The target, a FIMAH domain-containing protein from Bacillaceae: MLNLFEGKEVFRDPTFINASYIKTLVEQFEEDGEIVNHGVARSLQAHLDTVVRFEKLEAAKRIVKHLQRFNKLLDKHKKDGLISEDAYNTLKTCTDSLIKKWQKDCNKDLGYQVDVE

The starting antibody Fv: VH: EVQLLESGGGLVQPGGSLRLSCAASGFTISKYAMSWVRQAPGKGLEWVSAISAIRDKTYYADSVKGRFTISRDNSKNTLYLQMNSLRAEDTAVYYCVKGLEPGRYLGGSALESWGRGTTVTVSS VL: QSVLTQPPSVSEAPGQRVTIACSGSSSNSGYGEFSWYQQLPGKAPTLLIYYNNKRPSGVSDRFSGSKSGTSASLAISGLQSEDEADYYCAATANIEKPAVFGGGTKVTVL

Computed backbone of the complex, before any changes:
């Protein structure tokens, strides 16, 4: 298991980033008290569950759109002090990478797959 | 059985230092968030400091930031509070407190087990 | 600033029901998960209610908690003389202030 709390481990394997991976980050931040309460953690997990479903369908436009909504929620939670700076930065970095991955798929005329997962 | 036994309190002059210890038994402190909570004579409860279970992130009340340091020694199953630059308003009973669930929340919704406290008196 | 406000005291006759309010002043972030603590005279506090309405093993069902918005309430039904104590609510204000206590409420059994 990568050491998610040091930040450097998040960038070692960018090809493994998907919504399920981001869910494991949320669980680990919740377990160490970097998310203020269970309600906030459950809300973040519910959004990521939706993205997991869109990933199985390879629905690139829905993935990108919903991850952009997820980023707005992260911004609000940081502003409101509901998640730590470390949690915000780590989750945001991973989410942005996942958005870029699926935006490349949206730009292809022949399909959604540009890079190997 | 969970037990928390605080020690290291006493009488100290303003500007002095004390180190509180909390010997834990019946659970592994590295698995839980741990807190110090104090109560001045005749007053309510005031949260002082907390340490997270996994990353040992530390948190402090504004009134003690820069003067107090929370830490733990997992090999001794012991929580510490180093108190420096003590002031009269730091006079209180200090409680060691265990979080409710392993690796979870520092929050007030989860302060499960409390020690009997140790008394710190800061007086000239 | 995150402040939890409780009445300083409440009283009621034995067998009756008393409620204790715990109100957040201007904070909205972490006040969704409240806990309550009982402190008997001369004793350390003990956990009475967590996650708004859950009781630890060994706590009587005469104690119940509830939440509405950023406020919480503790109810004690069937009030008994051994319920005379100070009661504190607590919540997480935000990530940097993981525990904030109310000022406490002294319950007196008449």
């Amino acid at each position: 298991m990568l050491n998610l709390f040091e930040g450097k481990e998040v960038f070692r394997d960018p090809t493994f980033i998907n919504a399920s991976y981001i869910k494991t980050l949320v669980e680990q931040f919740e377990e160490d008290g970097e998310i203020v309460n269970h309600g906030v953690a459950r809300s973040l997990q519910a959004h990521l569950d939706t993205v997991v479903r869109f990933e199985k369908l390879e629905a690139a436009k829905r993935i990108v759109k919903h991850l952009q909504r997820f980023n707005k929620l992260l911004d609000k939670h940081k502003k409101d002090g509901l998640i730590s700076e470390d949690a915000y930065n780590t989750l945001k970095t991973c989410t942005d990478s996942l958005i870029k991955k699926w935006q490349k798929d949206c730009n292809k005329d022949l399909g959604y797959q540009v890079d190997v997962e | 059985e969970v037990q928390l036994l605080e020690s290291g309190g006493g009488l100290v002059q303003p500007g002095g230092s004390l180190r509180l210890s909390c010997a834990a038994s019946g659970f592994t402190i590295s698995k839980y968030a741990m807190s110090w909570v104090r109560q001045a004579p005749g007053k309510g409860l005031e949260w002082v400091s907390a340490i997270s279970a996994i990353r040992d992130k530390t948190y402090y009340a504004d009134s003690v930031k820069g003067r107090f340091t929370i830490s733990r020694d997992n090999s001794k199953n012991t929580l510490y509070l180093q108190m420096n630059s003590l002031r009269a308003e730091d006079t209180a009973v200090y409680y060691c407190v265990k979080g409710l669930e392993p690796g979870r929340y520092l929050g007030g919704s989860a302060l499960e087990s409390w020690g009997r406290g140790t008394t710190v008196t800061v007086s000239s | 600033q995150s402040v939890l406000t409780q009445p300083p005291s409440v009283s009621e006759a034995p067998g009756q029901r008393v409620t204790i309010a715990c109100s957040g002043s201007s904070s909205n972030s972490g006040y969704g998960e409240f806990s309550w603590y009982q402190q008997l005279p001369g004793k350390a506090p003990t956990l009475l209610i967590y996650y708004n309405n859950k009781r630890p093993s060994g706590v009587s069902d005469r104690f119940s908690g509830s939440k509405s918005g950023t406020s919480a309430s503790l109810a004690i039904s069937g009030l008994q003389s051994e319920d005379e104590a100070d009661y504190y609510c607590a919540a997480t204000a935000n990530i940097e202030k993981p525990a904030v206590f109310g000022g406490g409420t002294k319950v007196t059994v008449l």

The site spans two stretches of helix and loop on the target, roughly Gln28 to Ser43 and Leu73 to Ser84. The heavy chain (HC) faces acidic Glu30, Glu31, Asp32 and Glu34, while the light chain (LC) covers Val36, Gly81 and Ile83. Antibody residues carry HC or LC, target residues carry no prefix, and each chain is numbered sequentially. All structures and outcomes here are computed predictions, untested by experiment.

We begin with LC A93L and LC I95T. LC Ala93 has no stable contact, while LC Ile95 lies against Glu34 to Val36, Ile83 and Ser84, and hydrogen-bonds to Gly81, backbone to backbone. This mutant is superior by the score and becomes the running best. The threonine keeps that bond and similar packing, the leucine grazes Val36 and Leu82, and HC Arg55 gains salt bridges to Glu31 and Asp32. A smaller residue at LC 95 may let the antibody settle differently, though either swap could be responsible.

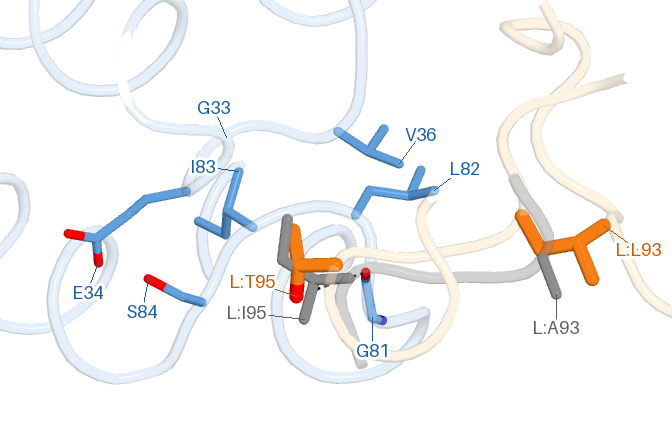
LC I95T and LC A93L near Val36, Gly81 and Leu82, with old side chains gray, new ones orange and target residues blue. Each close-up shows one of several predicted models, with close polar atoms joined by dashes; a bond that most other predictions lack is treated as absent in the text.

Next, HC I54T changes a residue that brushes Glu31, and LC T95I replaces the threonine against Val36 and Ile83. By the score, the pair is far inferior. HC Thr54 skims Asp32 and the Gly81 bond survives, but HC Arg55 loses its Glu31 bridge, which may explain part of the cost.

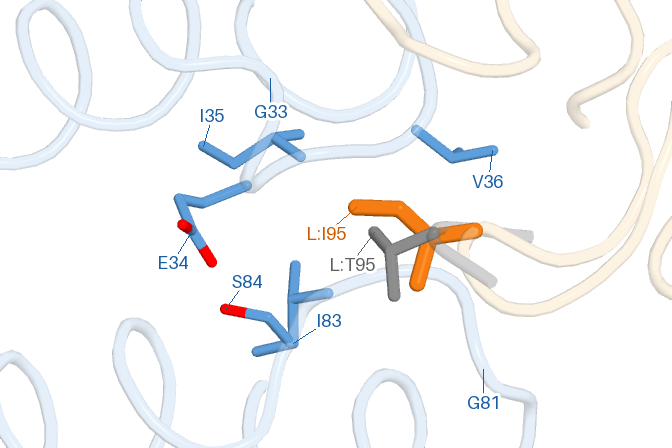
LC T95I beside Glu34, Val36 and Ile83.

Now take HC Y105G, HC L106I and LC T92N. In the running best, HC Tyr105 only grazes Glu30 and Glu31, HC Leu106 has no lasting contact, and LC Thr92 rests on Val36. The result is superior by the score, and we carry all three forward. The glycine's backbone bonds to that of Glu30, the isoleucine meets Gly33, and the asparagine stays on Val36. Shedding a bulky ring plausibly lets the loop's backbone approach the target.

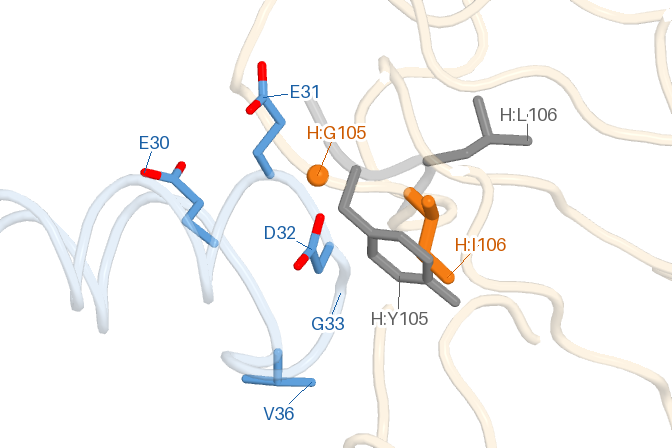
HC Y105G and HC L106I near Glu30, Glu31 and Gly33.

What about HC Y59F, LC N92S and LC T95D? HC Tyr59 bonds to the Asp32 backbone, and both LC residues touch Val36. This mutant is far inferior by the score, with no reliable placement on the target. Phenylalanine lacks the bonding hydroxyl, and aspartate brings negative charge near Glu34; either could hurt.

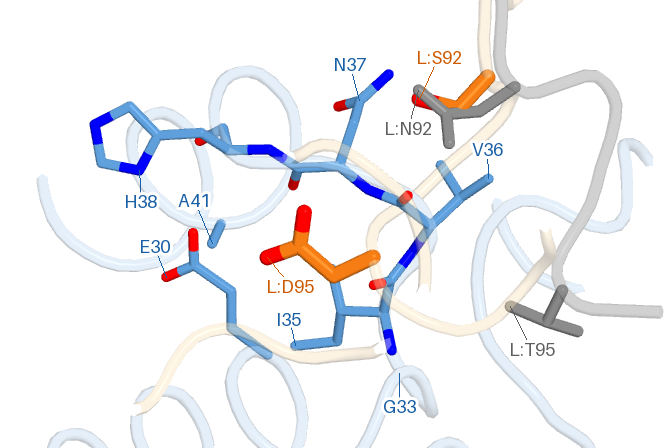
LC T95D and LC N92S, laid onto the earlier pose, near Ile35, Val36 and Asn37.

Another mutant combines HC R55N, HC K57V and LC Y31L. The two HC residues form salt bridges with Glu31, Asp32 and Glu34, while LC Tyr31 lies against Val40, His77 and Leu82 and bonds to Asn37 and Lys76. The combination proves far inferior by the score, and its pose is uncertain. Removing two positive charges from an acidic patch is a likely cause, as is losing the ring.

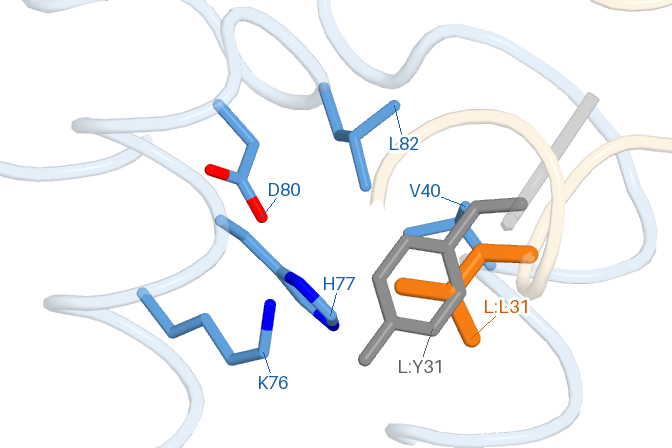
LC Y31L with Val40, Lys76, His77 and Leu82.

Consider HC R104G with LC T95I. The arginine hydrogen-bonds to His38, and the threonine sits against Val36 and Ile83. By the score, this is far inferior. The glycine finds a backbone bond to Glu31, but the His38 contact goes, as does the bridge from HC Arg55 to Glu31. Both returns to isoleucine lose that bridge, suggesting that LC 95 influences how the heavy chain sits.

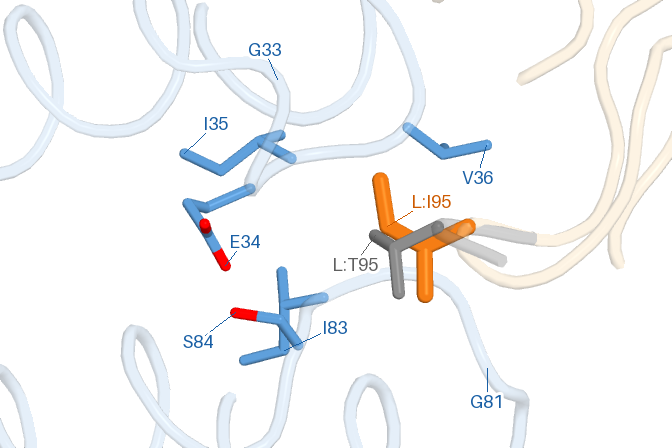
LC T95I among Ile35, Val36, Gly81 and Ile83.

HC P102A alters a proline with no regular partner on the target. The score is essentially unchanged, so the running best keeps proline. Alanine finds no partner either, and although LC Tyr31 slips off Val40, the proline ring seems to matter little.

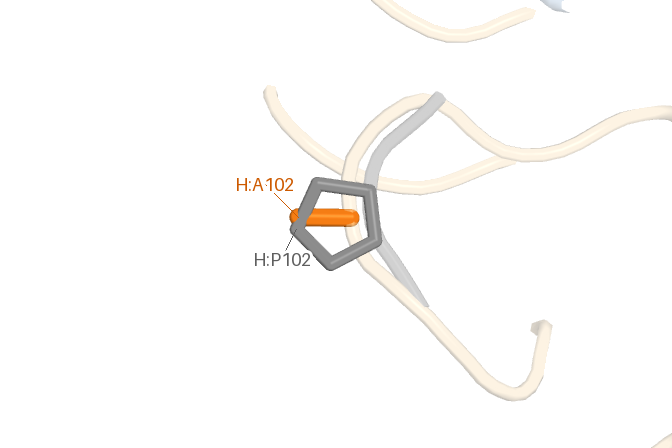
HC P102A, with no target residue close enough to draw.

Then come LC Y31I and LC N92D, replacing the ring against Val40, His77 and Leu82 and the amide on Val36. This mutant is far inferior by the score, and no dependable pose emerges. Isoleucine, like leucine, lacks tyrosine's flat face and hydroxyl, though added negative charge near an acidic surface may also contribute.

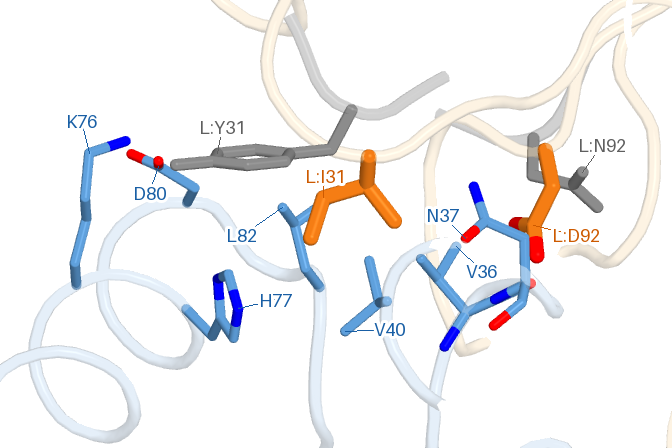
LC Y31I and LC N92D, overlaid on the earlier pose, near Val36, Val40 and His77.

With HC G103S and HC I106Y, we change a glycine that skims Glu31 and an isoleucine resting on Gly33. The outcome is far inferior by the score. Serine holds no contact, while tyrosine reaches Glu30 and bonds to the Val36 backbone. Its bulk may displace neighbors, since HC Arg104 loses His38 and HC Arg55 loses its Glu31 bridge.

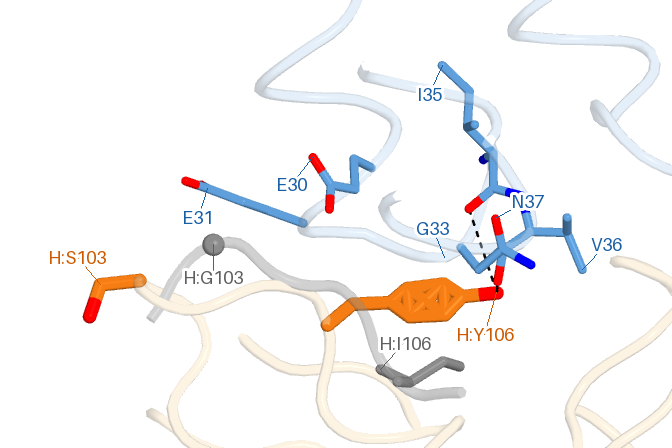
HC I106Y and HC G103S near Glu30, Glu31 and Val36.

Now try HC I54V, LC G32L and LC N94R. The first two original residues lightly touch Glu31 and Asn37, respectively, and LC Asn94 leans on Gly81. Together the swaps are far inferior by the score. With no trustworthy pose, we can only suspect that the larger LC side chains crowd the interface.

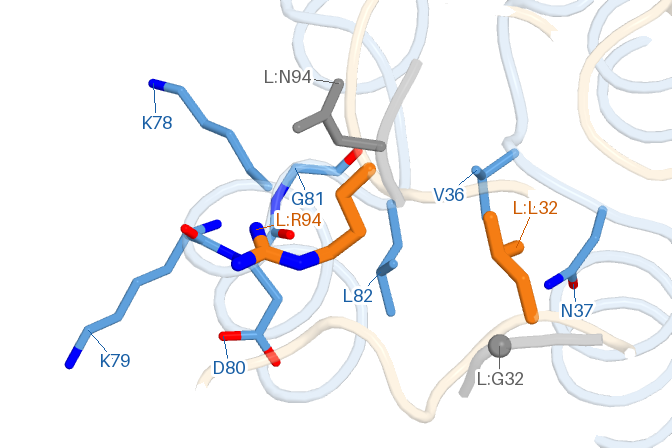
LC N94R and LC G32L, placed on the earlier pose, near Asn37, Asp80 and Gly81.

LC A99V enlarges a residue that makes no consistent target contact. It is superior by the score and joins the running best. Valine also stays off the target, yet HC Tyr59 gains a bond to the Gly33 backbone and LC Tyr31 gains one to Ser43. Meanwhile LC Tyr31 leaves Leu82, and HC Ile106 leaves Gly33. The benefit is presumably indirect, through loop positioning.

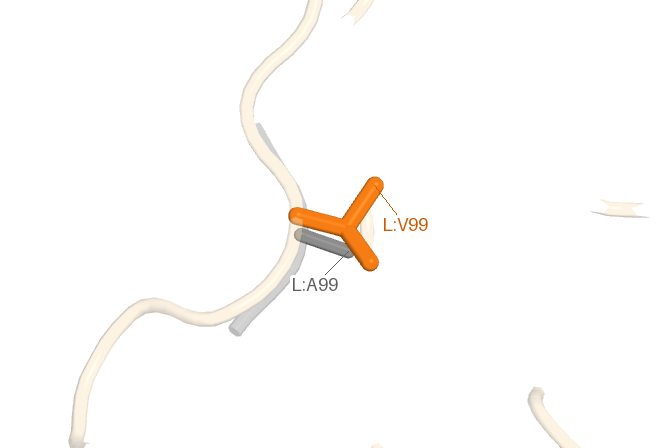
LC A99V, with no target residue near enough to show.

Turn to HC Y59H and LC T95P. The tyrosine now bonds to the backbones of Asp32 and Gly33, and the threonine to that of Gly81. By the score, this mutant is far inferior. Histidine keeps only the Asp32 bond, and proline, lacking an amide hydrogen, loses the Gly81 bond. Those missing bonds probably matter.

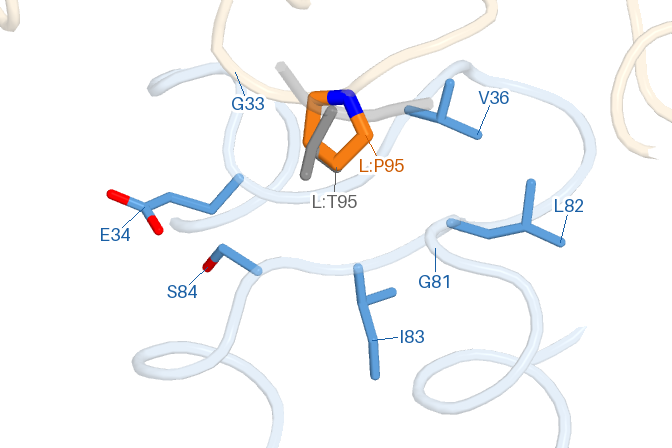
LC T95P beside Val36, Gly81 and Leu82.

HC Y59R and LC T95Y replace the same partners of Asp32, Gly33 and Gly81. This pair is inferior by the score, though less severely. Arginine bonds to the Gly33 backbone and bridges to Glu34. Tyrosine keeps the Gly81 bond but loses Glu34 and Ile35, perhaps because its ring fits poorly.

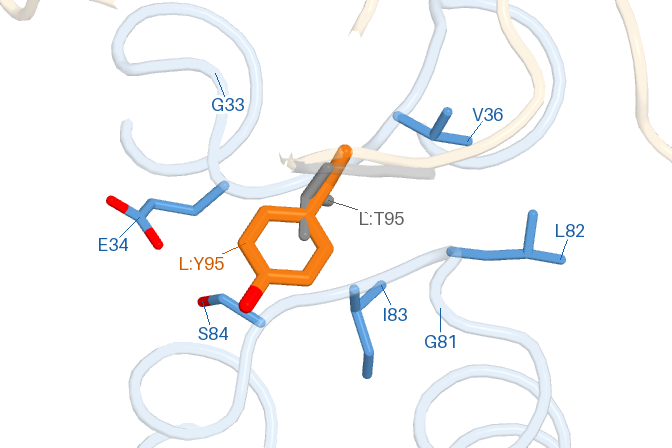
LC T95Y near Glu34, Val36, Gly81 and Ser84.

HC G105S adds a small side chain where glycine bonds to the Glu30 backbone. This single swap is far inferior by the score. Serine keeps the bond, rests against Glu30 and adds a bond to the Val36 backbone, so the contacts do not explain the loss. The loop may need glycine's backbone freedom.

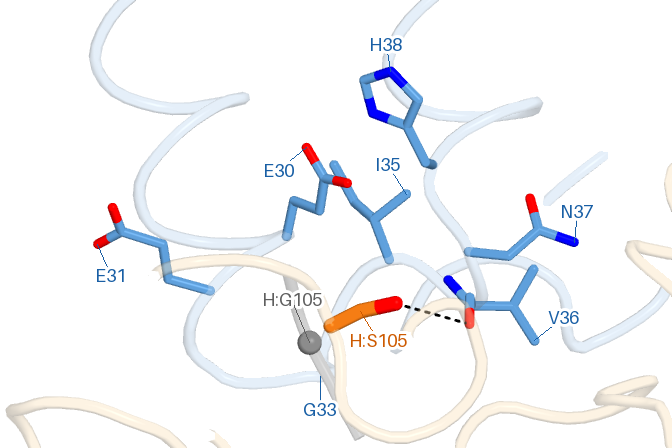
HC G105S near Glu30 and Val36.

The overall best carries HC Y105G and HC L106I, with LC T92N, LC A93L, LC I95T and LC A99V. It is far superior to the start by the score, and its interface is confidently predicted.

Its sequence: VH: EVQLLESGGGLVQPGGSLRLSCAASGFTISKYAMSWVRQAPGKGLEWVSAISAIRDKTYYADSVKGRFTISRDNSKNTLYLQMNSLRAEDTAVYYCVKGLEPGRGIGGSALESWGRGTTVTVSS VL: QSVLTQPPSVSEAPGQRVTIACSGSSSNSGYGEFSWYQQLPGKAPTLLIYYNNKRPSGVSDRFSGSKSGTSASLAISGLQSEDEADYYCAANLNTEKPVVFGGGTKVTVL

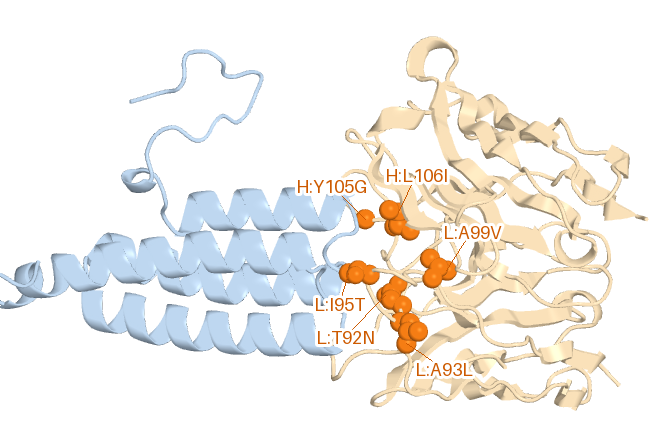
The whole final complex, with the target pale blue, the binder pale orange and side chains that differ from the start as orange spheres.

So what does this target want? The predictions favor positive side chains at HC 55, 57 and 104 facing the acidic stretch from Glu30 to Glu34. They favor hydrogen bonds to the target's backbone from tyrosine at HC 59, glycine at HC 105 and compact threonine at LC 95. They also favor tyrosine at LC 31 against Val40, Ser43 and His77, neutral asparagine at LC 92 by Asn37, and valine behind the interface at LC 99.

They disfavor stripping those charges or tyrosines, adding bulk at HC 106, LC 32 or LC 94, and placing proline, aspartate or larger residues at LC 95. Of these preferences, only valine over alanine at LC 99 and glycine over serine at HC 105 rest on single swaps; the others are inferred from combinations.